# Mutating a minibinder against pyridoxamine 5'-phosphate oxidase

The target is a Pseudomonadota protein annotated as pyridoxamine 5'-phosphate oxidase.

Target sequence: MKIHPNSSWSKDEIFNYLDQATTPIRISCTDDDGYPVICSLWFIHQDGVLWAASHRNSYIIKALKNNPKTGFEVATNEYPYHGVRGKADITLLEDSSVNILEKVITKYLQGSNKKLSNWLLSRKKDEYAIRICPISINAWDFSKRMVRD

Its site spans strand and loop residues around Pro24, Trp42 and Glu78, the stretch from His55 to Tyr59, and a largely helical region from Tyr108 to Arg123. The binder is a 65-residue minibinder that presents mainly strands to this surface.

Starting binder sequence: SITEERIASEDDGDQRFELVLRRRNGTDDSYYDQLVLVMTDANGNRFEMVIMDDVPVEEVEEFFS

Co-folded model of the target and the binder:
């Protein structure tokens, strides 16, 4: 994994951001006509690798089977704007999907919304784990140039 | 055109989560085009995550019956 020389954050700051972020990851895939398509997923970070899960019938799984390369971004939706973006190789795994799905649900729902969590987990055996292995990564942070009030 | 049907929602004070079924005009009556989780944060920012495409109607009825 290469960190861009102009990155606003160090490797440790990037990993901490990815560990703490509760906004979804946005990843790209390529449709049958060659156009990029953006999908949002819940994700977790483990030692420089990003993990998500999606149902085997989802469009993102079909597209990534055809082209296992992605661009990604994890960023704030609020001012001041900052985040992490890069490009990655994808591996799809069936045998890790239950563990990854449980971890993303725990991260994003934080033990609340038990009906929603149970609904999502009731589908766990039909999930792929999506292993997102960054080739390059860059952090951008406009906080010092954007001041509230 | 797209029609939407909200089939579940939960609110934890900081965020609202909704499960939404979407159907495009012309889709076979036995399927929905998408099942989507819609997340709205305390500031009103809306995020969508597609859970499943080509959702059989019987799977929805089985879960929510």
């Amino acid at each position: 994994m290469k960190i861009h020389p102009n990155s606003s954050w160090s490797k440790d700051e990037i990993f901490n951001y990815l560990d703490q972020a509760t906004t979804p990851i946005r990843i790209s895939c390529t449709d049958d006509d060659g156009y990029p398509v953006i999908c949002s997923l819940w994700f977790i970070h483990q030692d420089g690798v990003l993990w998500a899960a999606s149902h085997r019938n989802s469009y993102i799984i079909k597209a990534l089977k055809n082209n296992p390369k992605t661009g990604f971004e994890v960023a704030t939706n609020e001012y001041p704007y900052h985040g992490v973006r890069g490009k990655a190789d994808i591996t799809l795994l069936e045998d890790s999907s239950v563990n990854i799905l449980e971890k993303v649900i725990t991260k994003y729902l934080q033990g609340s919304n038990k009906k929603l969590s149970n609904w999502l987990l009731s589908r766990k055996k039909d999930e792929y784990a999506i292993r997102i292995c960054p080739i390059s990564i860059n952090a951008w942070d406009f906080s010092k140039r954007m001041v509230r009030d | 055109s797209i029609t939407e049907e909200r089939i579940a929602s939960e609110d934890d004070g900081d965020q609202r989560f909704e499960l939404v079924l979407r159907r495009r005009n012309g889709t076979d009556d036995s399927y929905y085009d998408q099942l989507v989780l819609v997340m709205t944060d305390a500031n009103g920012n809306r995020f969508e995550m597609v859970i499943m495409d080509d959702v059989p109607v019987e799977e929805v009825e089985e879960f929510f019956s």

All structures and binding effects here are computed, and no binder was made or measured. Each trial mutates the working design, the best so far, and is compared with it. Mutations always refer to the binder.

## Trial 1: F47H, E59K

Binder Phe47 rests against target Thr23, Pro24 and Asn77, while binder Glu59 has no lasting contact. Computed binding goes down. The mutant cannot be placed reliably; a smaller, more polar ring may suit this patch less well, though the charge reversal could also contribute.

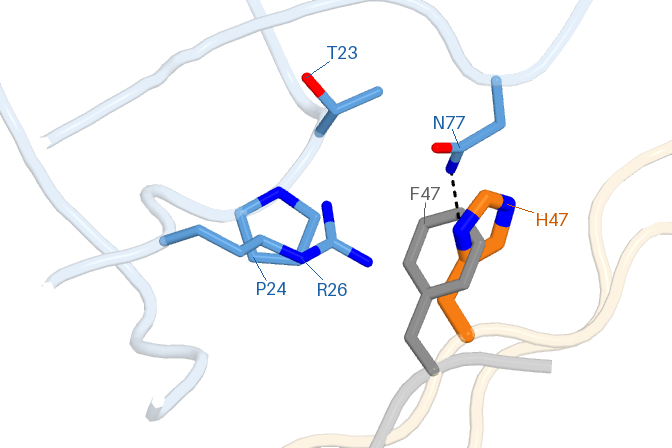
F47H near target Thr23, Pro24, Arg26 and Asn77, with the old side chain gray, the new one orange and target residues blue. In every panel, a dashed line is a polar contact in that particular model; the text goes by what most predictions agree on, which may be fewer bonds.

## Trial 2: F63I

Phe63, in a binder loop, touches target Trp119 and Ser122. The mutant scores level with the working design and is not kept. Isoleucine still reaches Trp119, suggesting that an aromatic ring is dispensable here.

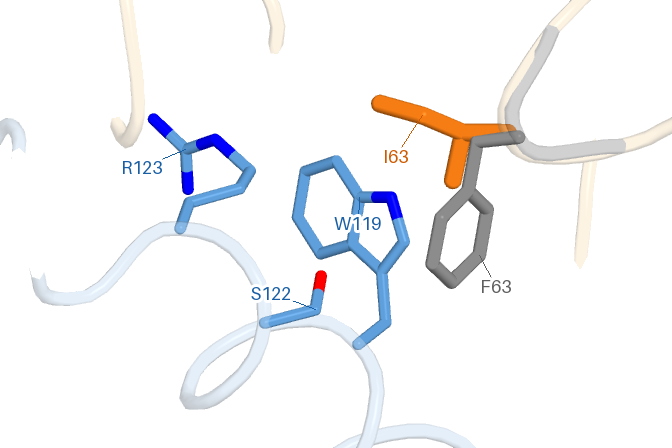
F63I with target Trp119, Ser122 and Arg123.

## Trial 3: N43H, F47W, M52E

Binder Asn43 hydrogen-bonds to target Glu78, Phe47 covers the target's Pro24 patch, and Met52 touches target His55. Computed binding goes up sharply, and this becomes the working design.

Binder Glu52 keeps the His55 contact and adds a hydrogen bond to target Asn57 and a salt bridge to Arg123. Binder Trp47 lies against target Thr23 and Pro24, and His43 against Glu78. A carboxylate plausibly suits its polar, positive surroundings better than methionine, but the three effects cannot be separated.

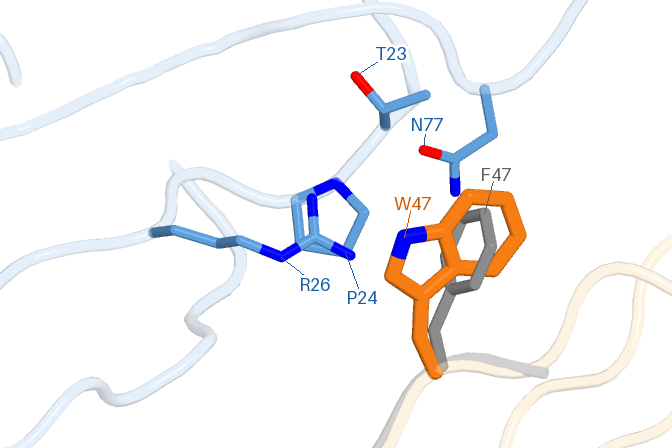
F47W with target Thr23, Pro24, Arg26 and Asn77.

## Trial 4: D53S

Binder Asp53 contacts target Ser58 and Tyr59, hydrogen-bonds to the Tyr59 backbone, and pairs its own backbone with that of Asn57. This single mutation scores far below the working design. No dependable binding mode emerges. Aspartate often caps the exposed backbone amides at the start of a helix, and its short carboxylate may do so here.

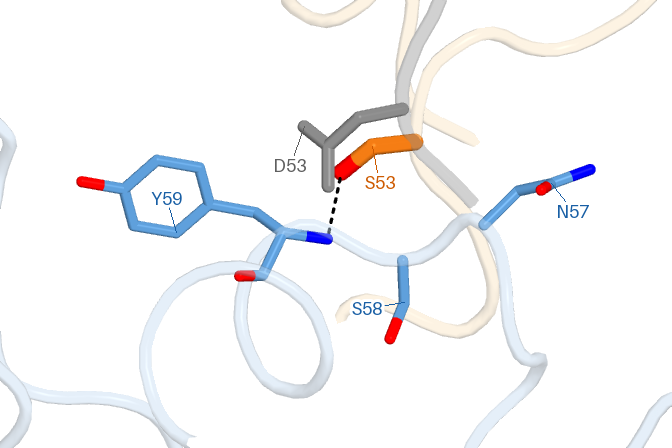
D53S with target Asn57, Ser58 and Tyr59.

## Trial 5: F17I, M49Q, F63I

Binder Phe17 contacts target Trp42, Leu109, Asn113 and Leu116. Binder Met49 meets target Leu41 and Trp42, and Phe63 meets Trp119. Computed binding goes down.

Binder Ile17 loses Trp42 and Asn113, and Gln49 trades packing against Trp42 for a hydrogen bond to its backbone. Since F63I was neutral earlier, reduced nonpolar cover around target Trp42 is the likelier cause.

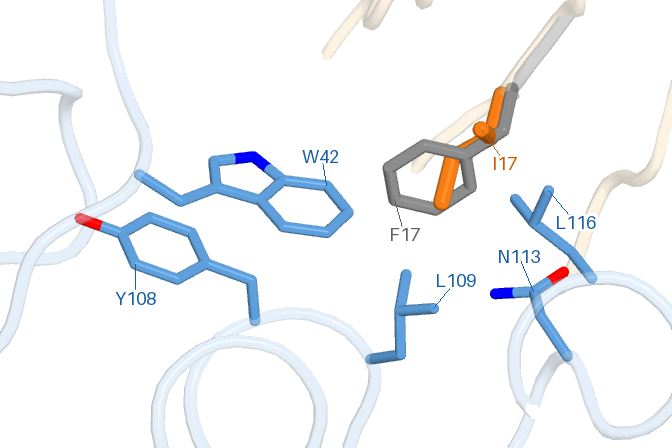
F17I with target Trp42, Leu109, Asn113 and Leu116.

## Trial 6: D11G, E59R

Binder Asp11 grazes target Asn113, and binder Glu59 has no regular partner. Computed binding is essentially unchanged, so the working design stands. The binder's Gly11 backbone bonds to target Asn113 and its Arg59 forms a salt bridge with target Asp126, yet these contacts bring no net gain.

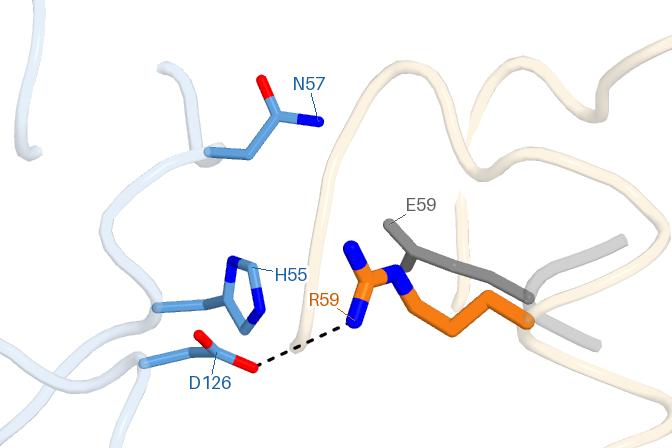
E59R with target His55, Asn57 and Asp126.

## Trial 7: E52A, D53Q, F63L

Binder Glu52 and Asp53 engage target His55, Asn57 to Tyr59 and Arg123, while Phe63 touches Trp119. The mutant scores far below the working design.

The binder shifts. Its Ala52 now touches target Trp119, its Gln53 loses the bonds to Asn57 and Tyr59, and its Leu63 stays on Trp119. Removing both carboxylates probably releases this strand from its polar anchor.

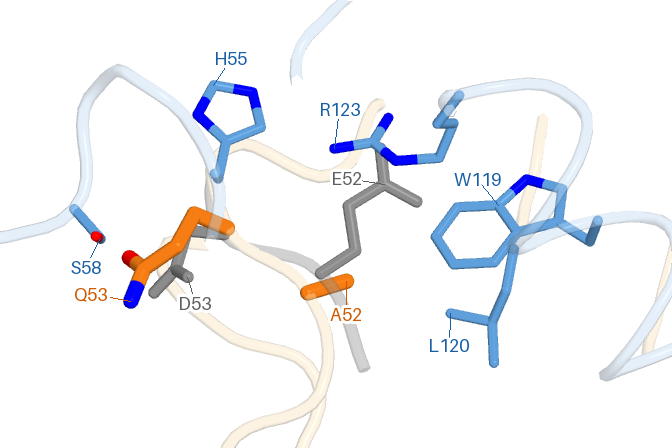
D53Q and E52A, with the old binder overlaid on the new pose, near target His55, Ser58, Trp119 and Arg123.

## Trial 8: F17W, L35I

Binder Phe17 sits among target Trp42, Leu109, Asn113 and Leu116, and binder Leu35 touches target Trp119. Computed binding goes up, and both mutations are carried forward.

Binder Trp17 gives up Trp42 and Leu109 but keeps Leu116 and hydrogen-bonds to Asn113. Binder Ile35 stays on Trp119, and Trp47 gains target Ser40 and Trp42. Indole offers both nonpolar surface and a hydrogen-bond donor, which may suit this mixed patch, although F17W is not tested alone.

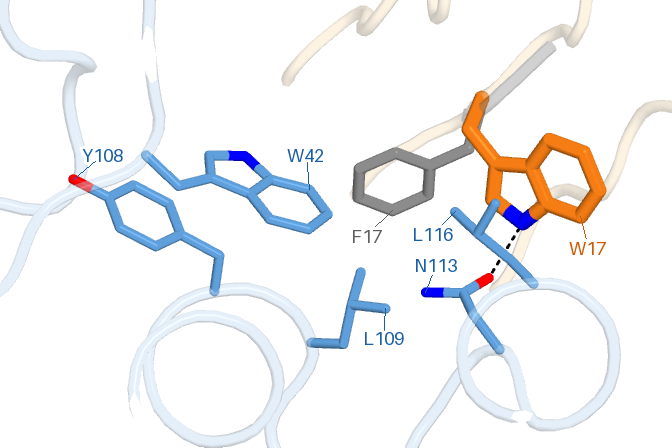
F17W with target Trp42, Leu109, Asn113 and Leu116.

## Trial 9: M49I, I51V, E52Q

Binder Met49 contacts target Leu41 and Trp42, Ile51 contacts Trp119, and Glu52 pairs with Arg123. Computed binding goes down steeply.

Binder Ile49 and Val51 retain those nonpolar partners. Gln52 hydrogen-bonds to target His55 and Arg123 but loses the salt bridge and the Asn57 bond. The missing charge is a plausible cause, though the altered packing may also matter.

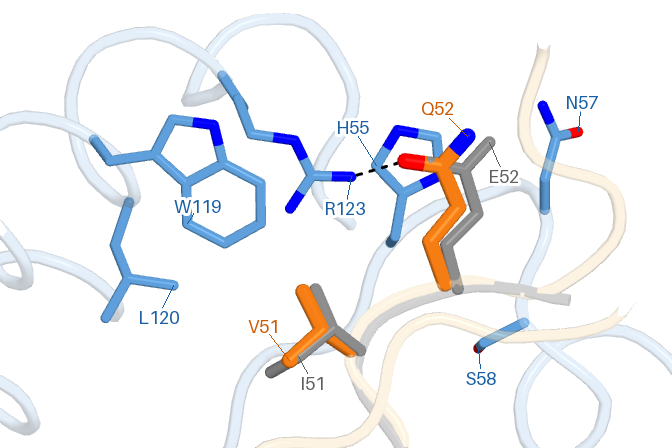
E52Q and I51V with target His55, Asn57, Trp119 and Arg123.

## Trial 10: L37W, I51T, D53T

Binder Leu37 touches target Trp42 and Leu116, Ile51 touches Trp119, and Asp53 bonds to the Tyr59 backbone. The result scores far below the working design, and its placement is uncertain. Losing the aspartate could suffice, as in trial 4, and tryptophan may add crowding.

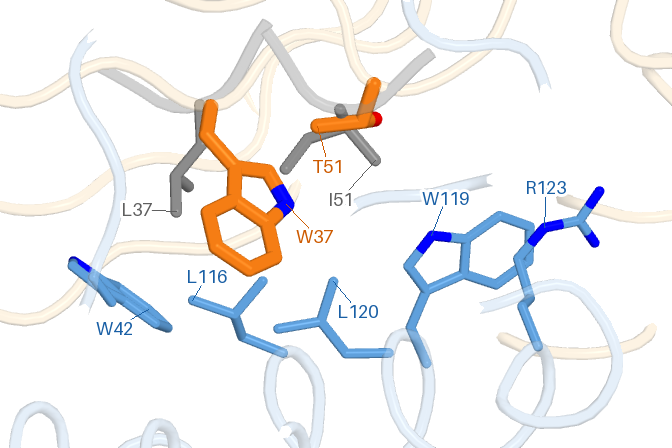
L37W and I51T with target Trp42, Leu116, Trp119 and Leu120.

## Trial 11: D41N, I51S

Binder Asp41 lies near the like-charged target Glu78, and Ile51 rests on target Trp119. Computed binding goes down. Binder Asn41 removes the charge conflict, but Ser51 leaves Trp119 and Glu52 loses its bond to target Asn57. The lost packing probably outweighs any electrostatic relief.

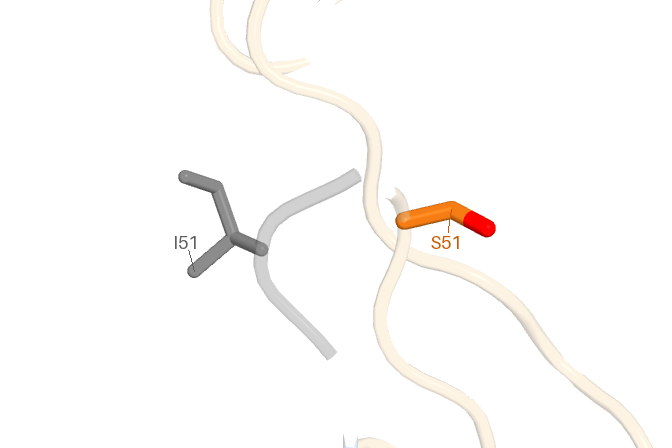
I51S, with the old binder overlaid on the new pose and no target residue near enough to draw.

## Trial 12: M49W, E52L

Binder Met49 lies against target Leu41 and Trp42, while Glu52 bonds to Asn57 and Arg123. This pair scores far below the working design. The model finds no reliable arrangement. Leucine cannot make those polar bonds, and tryptophan may be too bulky for position 49.

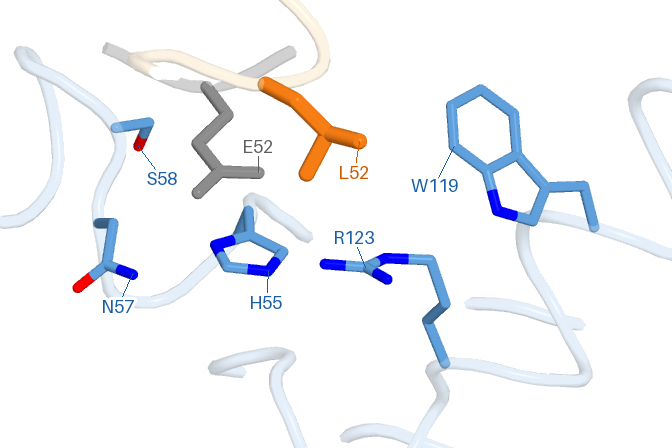
E52L with target His55, Asn57 and Arg123.

## Trial 13: M39W

Binder Met39 only brushes target Trp42. Computed binding goes up, and the mutant becomes the working design.

Binder Trp39 reaches target Pro24, Trp42 and Tyr108, and binder Glu10 gains hydrogen bonds to the backbone of target Lys115 and Leu116. The gain belongs to this mutation alone, most likely because the broad indole fills space among the target's rings that methionine leaves open.

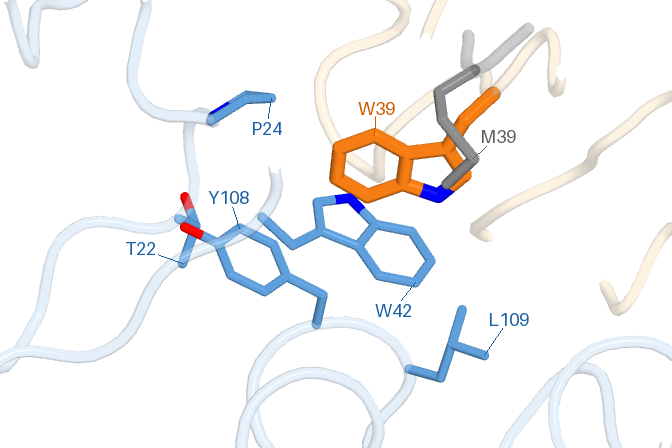
M39W with target Pro24, Trp42 and Tyr108.

## Trial 14: W17D, L37V, E52T

Binder Trp17 contacts target Asn113, Lys115 and Leu116, Leu37 contacts Trp42 and Leu116, and Glu52 pairs with Arg123. Computed binding goes down by a wide margin.

Binder Val37 keeps its partners, but Asp17 and Thr52 hardly reach the target, and Glu10 loses its bonds to the Lys115 and Leu116 backbone. Two separate anchors appear to weaken together.

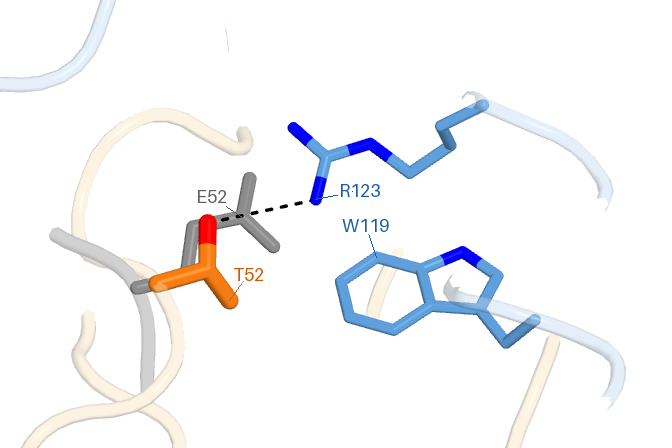
E52T, with the old binder overlaid on the new pose, near target Trp119 and Arg123.

## Trial 15: I51H, F63K

Binder Ile51 and Phe63 both rest on target Trp119. The mutant scores far below the working design. Binder His51 keeps Trp119 and bonds to target Arg123, while Lys63 leaves Trp119 and brings positive charge near that arginine. Repulsion and lost nonpolar cover could both contribute.

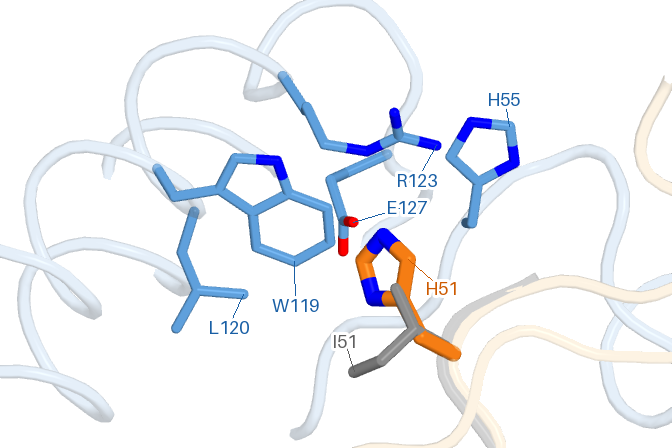
I51H with target His55, Trp119 and Arg123.

## Trial 16: D11L, L19K

Binder Asp11 skims target Asn113, and Leu19 contacts target Trp119. Computed binding goes down heavily, with no well-defined complex. Position 11 tolerated glycine in trial 6, so a charged lysine in the nonpolar cluster around Trp119 is the stronger suspect.

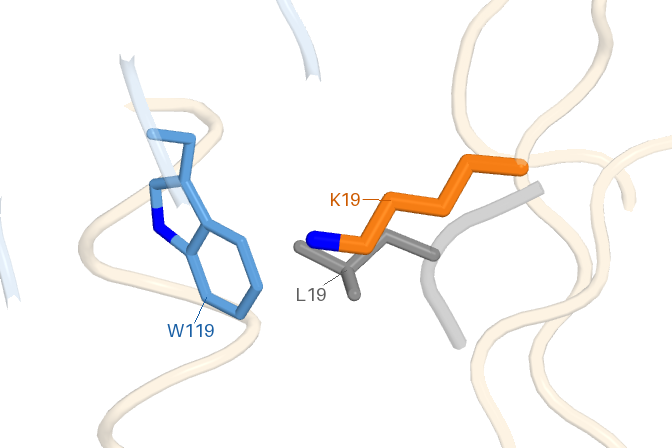
L19K with target Trp119.

## Trial 17: E10M, H43E, F63N

Binder Glu10 hydrogen-bonds to the backbone of target Lys114, Lys115 and Leu116. Binder His43 touches target Glu78, and Phe63 touches Trp119. The combination scores below the working design.

Binder Met10 contacts target Asn113 and Leu116 without those bonds, while Glu43 and Asn63 keep only marginal contact. Any of these losses could matter, including that of a carboxylate that seems to cap the target helix.

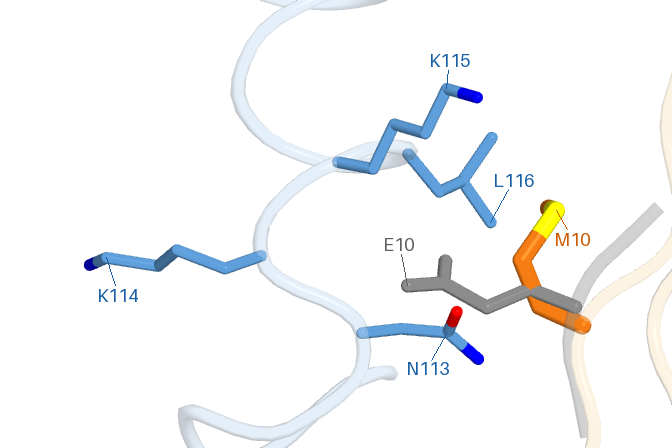
E10M with target Asn113, Lys114, Lys115 and Leu116.

## Trial 18: E10Q, D53E, F63Y

Binder Glu10 and Asp53 bond to the target backbone at Lys114 to Leu116 and at Tyr59, respectively, and Phe63 meets Trp119. Despite the conservative chemistry, computed binding goes down sharply.

Binder Gln10 bonds to target Asn113 instead. Glu53 keeps the Tyr59 bond but loses Ser58, and Tyr63 touches Trp119 and Ser122. Charge at position 10 and length at position 53 may both matter.

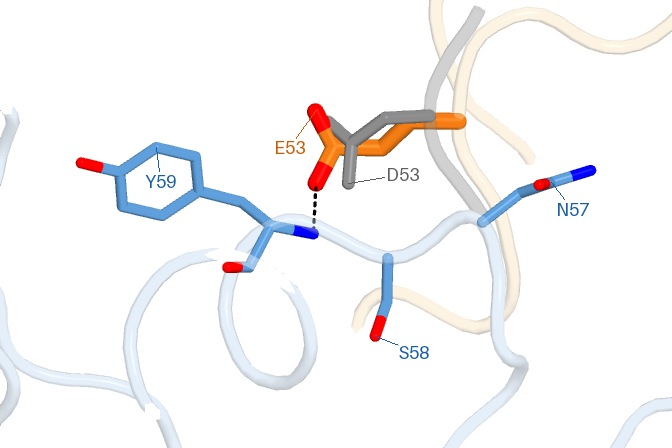
D53E with target Asn57, Ser58 and Tyr59.

## Trial 19: E52A, F63W

Binder Glu52 engages target His55, Asn57 and Arg123, and Phe63 lies on Trp119. This mutant scores far below the working design. Binder Ala52 retains only His55, while Trp63 touches Trp119 and Arg123. The larger ring apparently cannot make up for the lost polar bonds.

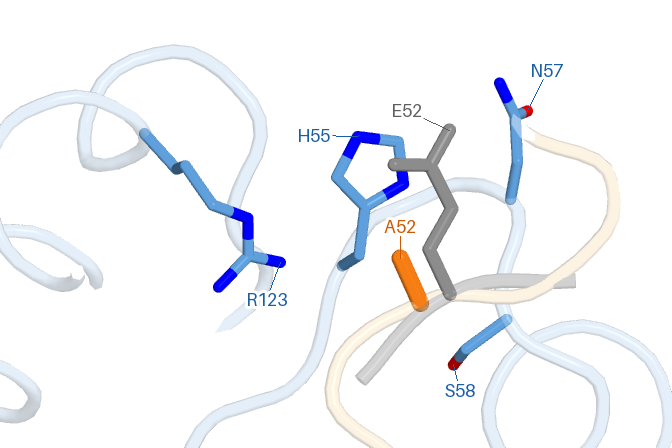
E52A with target His55, Asn57, Ser58 and Arg123.

## The final design

The best design is that of trial 13, carrying F17W, L35I, M39W, N43H, F47W and M52E. Its computed binding is far above the starting design's, and its interface is predicted with confidence.

Final binder sequence: SITEERIASEDDGDQRWELVLRRRNGTDDSYYDQIVLVWTDAHGNRWEMVIEDDVPVEEVEEFFS

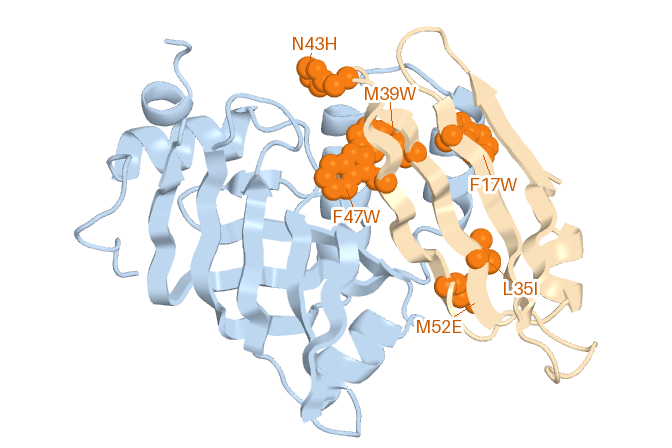
The final complex, with the target pale blue, the binder pale orange and the mutated side chains as orange spheres.

## What the target wants

The predictions favor a nonpolar, aromatic face held by acidic anchors. Binder Trp39 against target Pro24, Trp42 and Tyr108 is the only isolated gain. Tryptophans at binder positions 17 and 47, facing target Asn113 and Pro24 respectively, arrive in favorable combinations. Binder Leu19, Leu37, Met49 and Ile51 supply moderately sized nonpolar side chains for target Trp42, Leu116 and Trp119.

Among the anchors, binder Asp53 at the target's Tyr59 backbone has the most direct support. Binder Glu52 at target Asn57 and Arg123, and Glu10 at the Lys114 to Leu116 backbone, are also favored: every replacement lowers computed binding, though always alongside other mutations.

The predictions argue against neutralizing or resizing these acids, shrinking position 17, putting polar side chains against target Trp119, and placing positive charge near Arg123. Binder positions 11 and 59 look more tolerant, and position 63 accepts isoleucine as well as phenylalanine.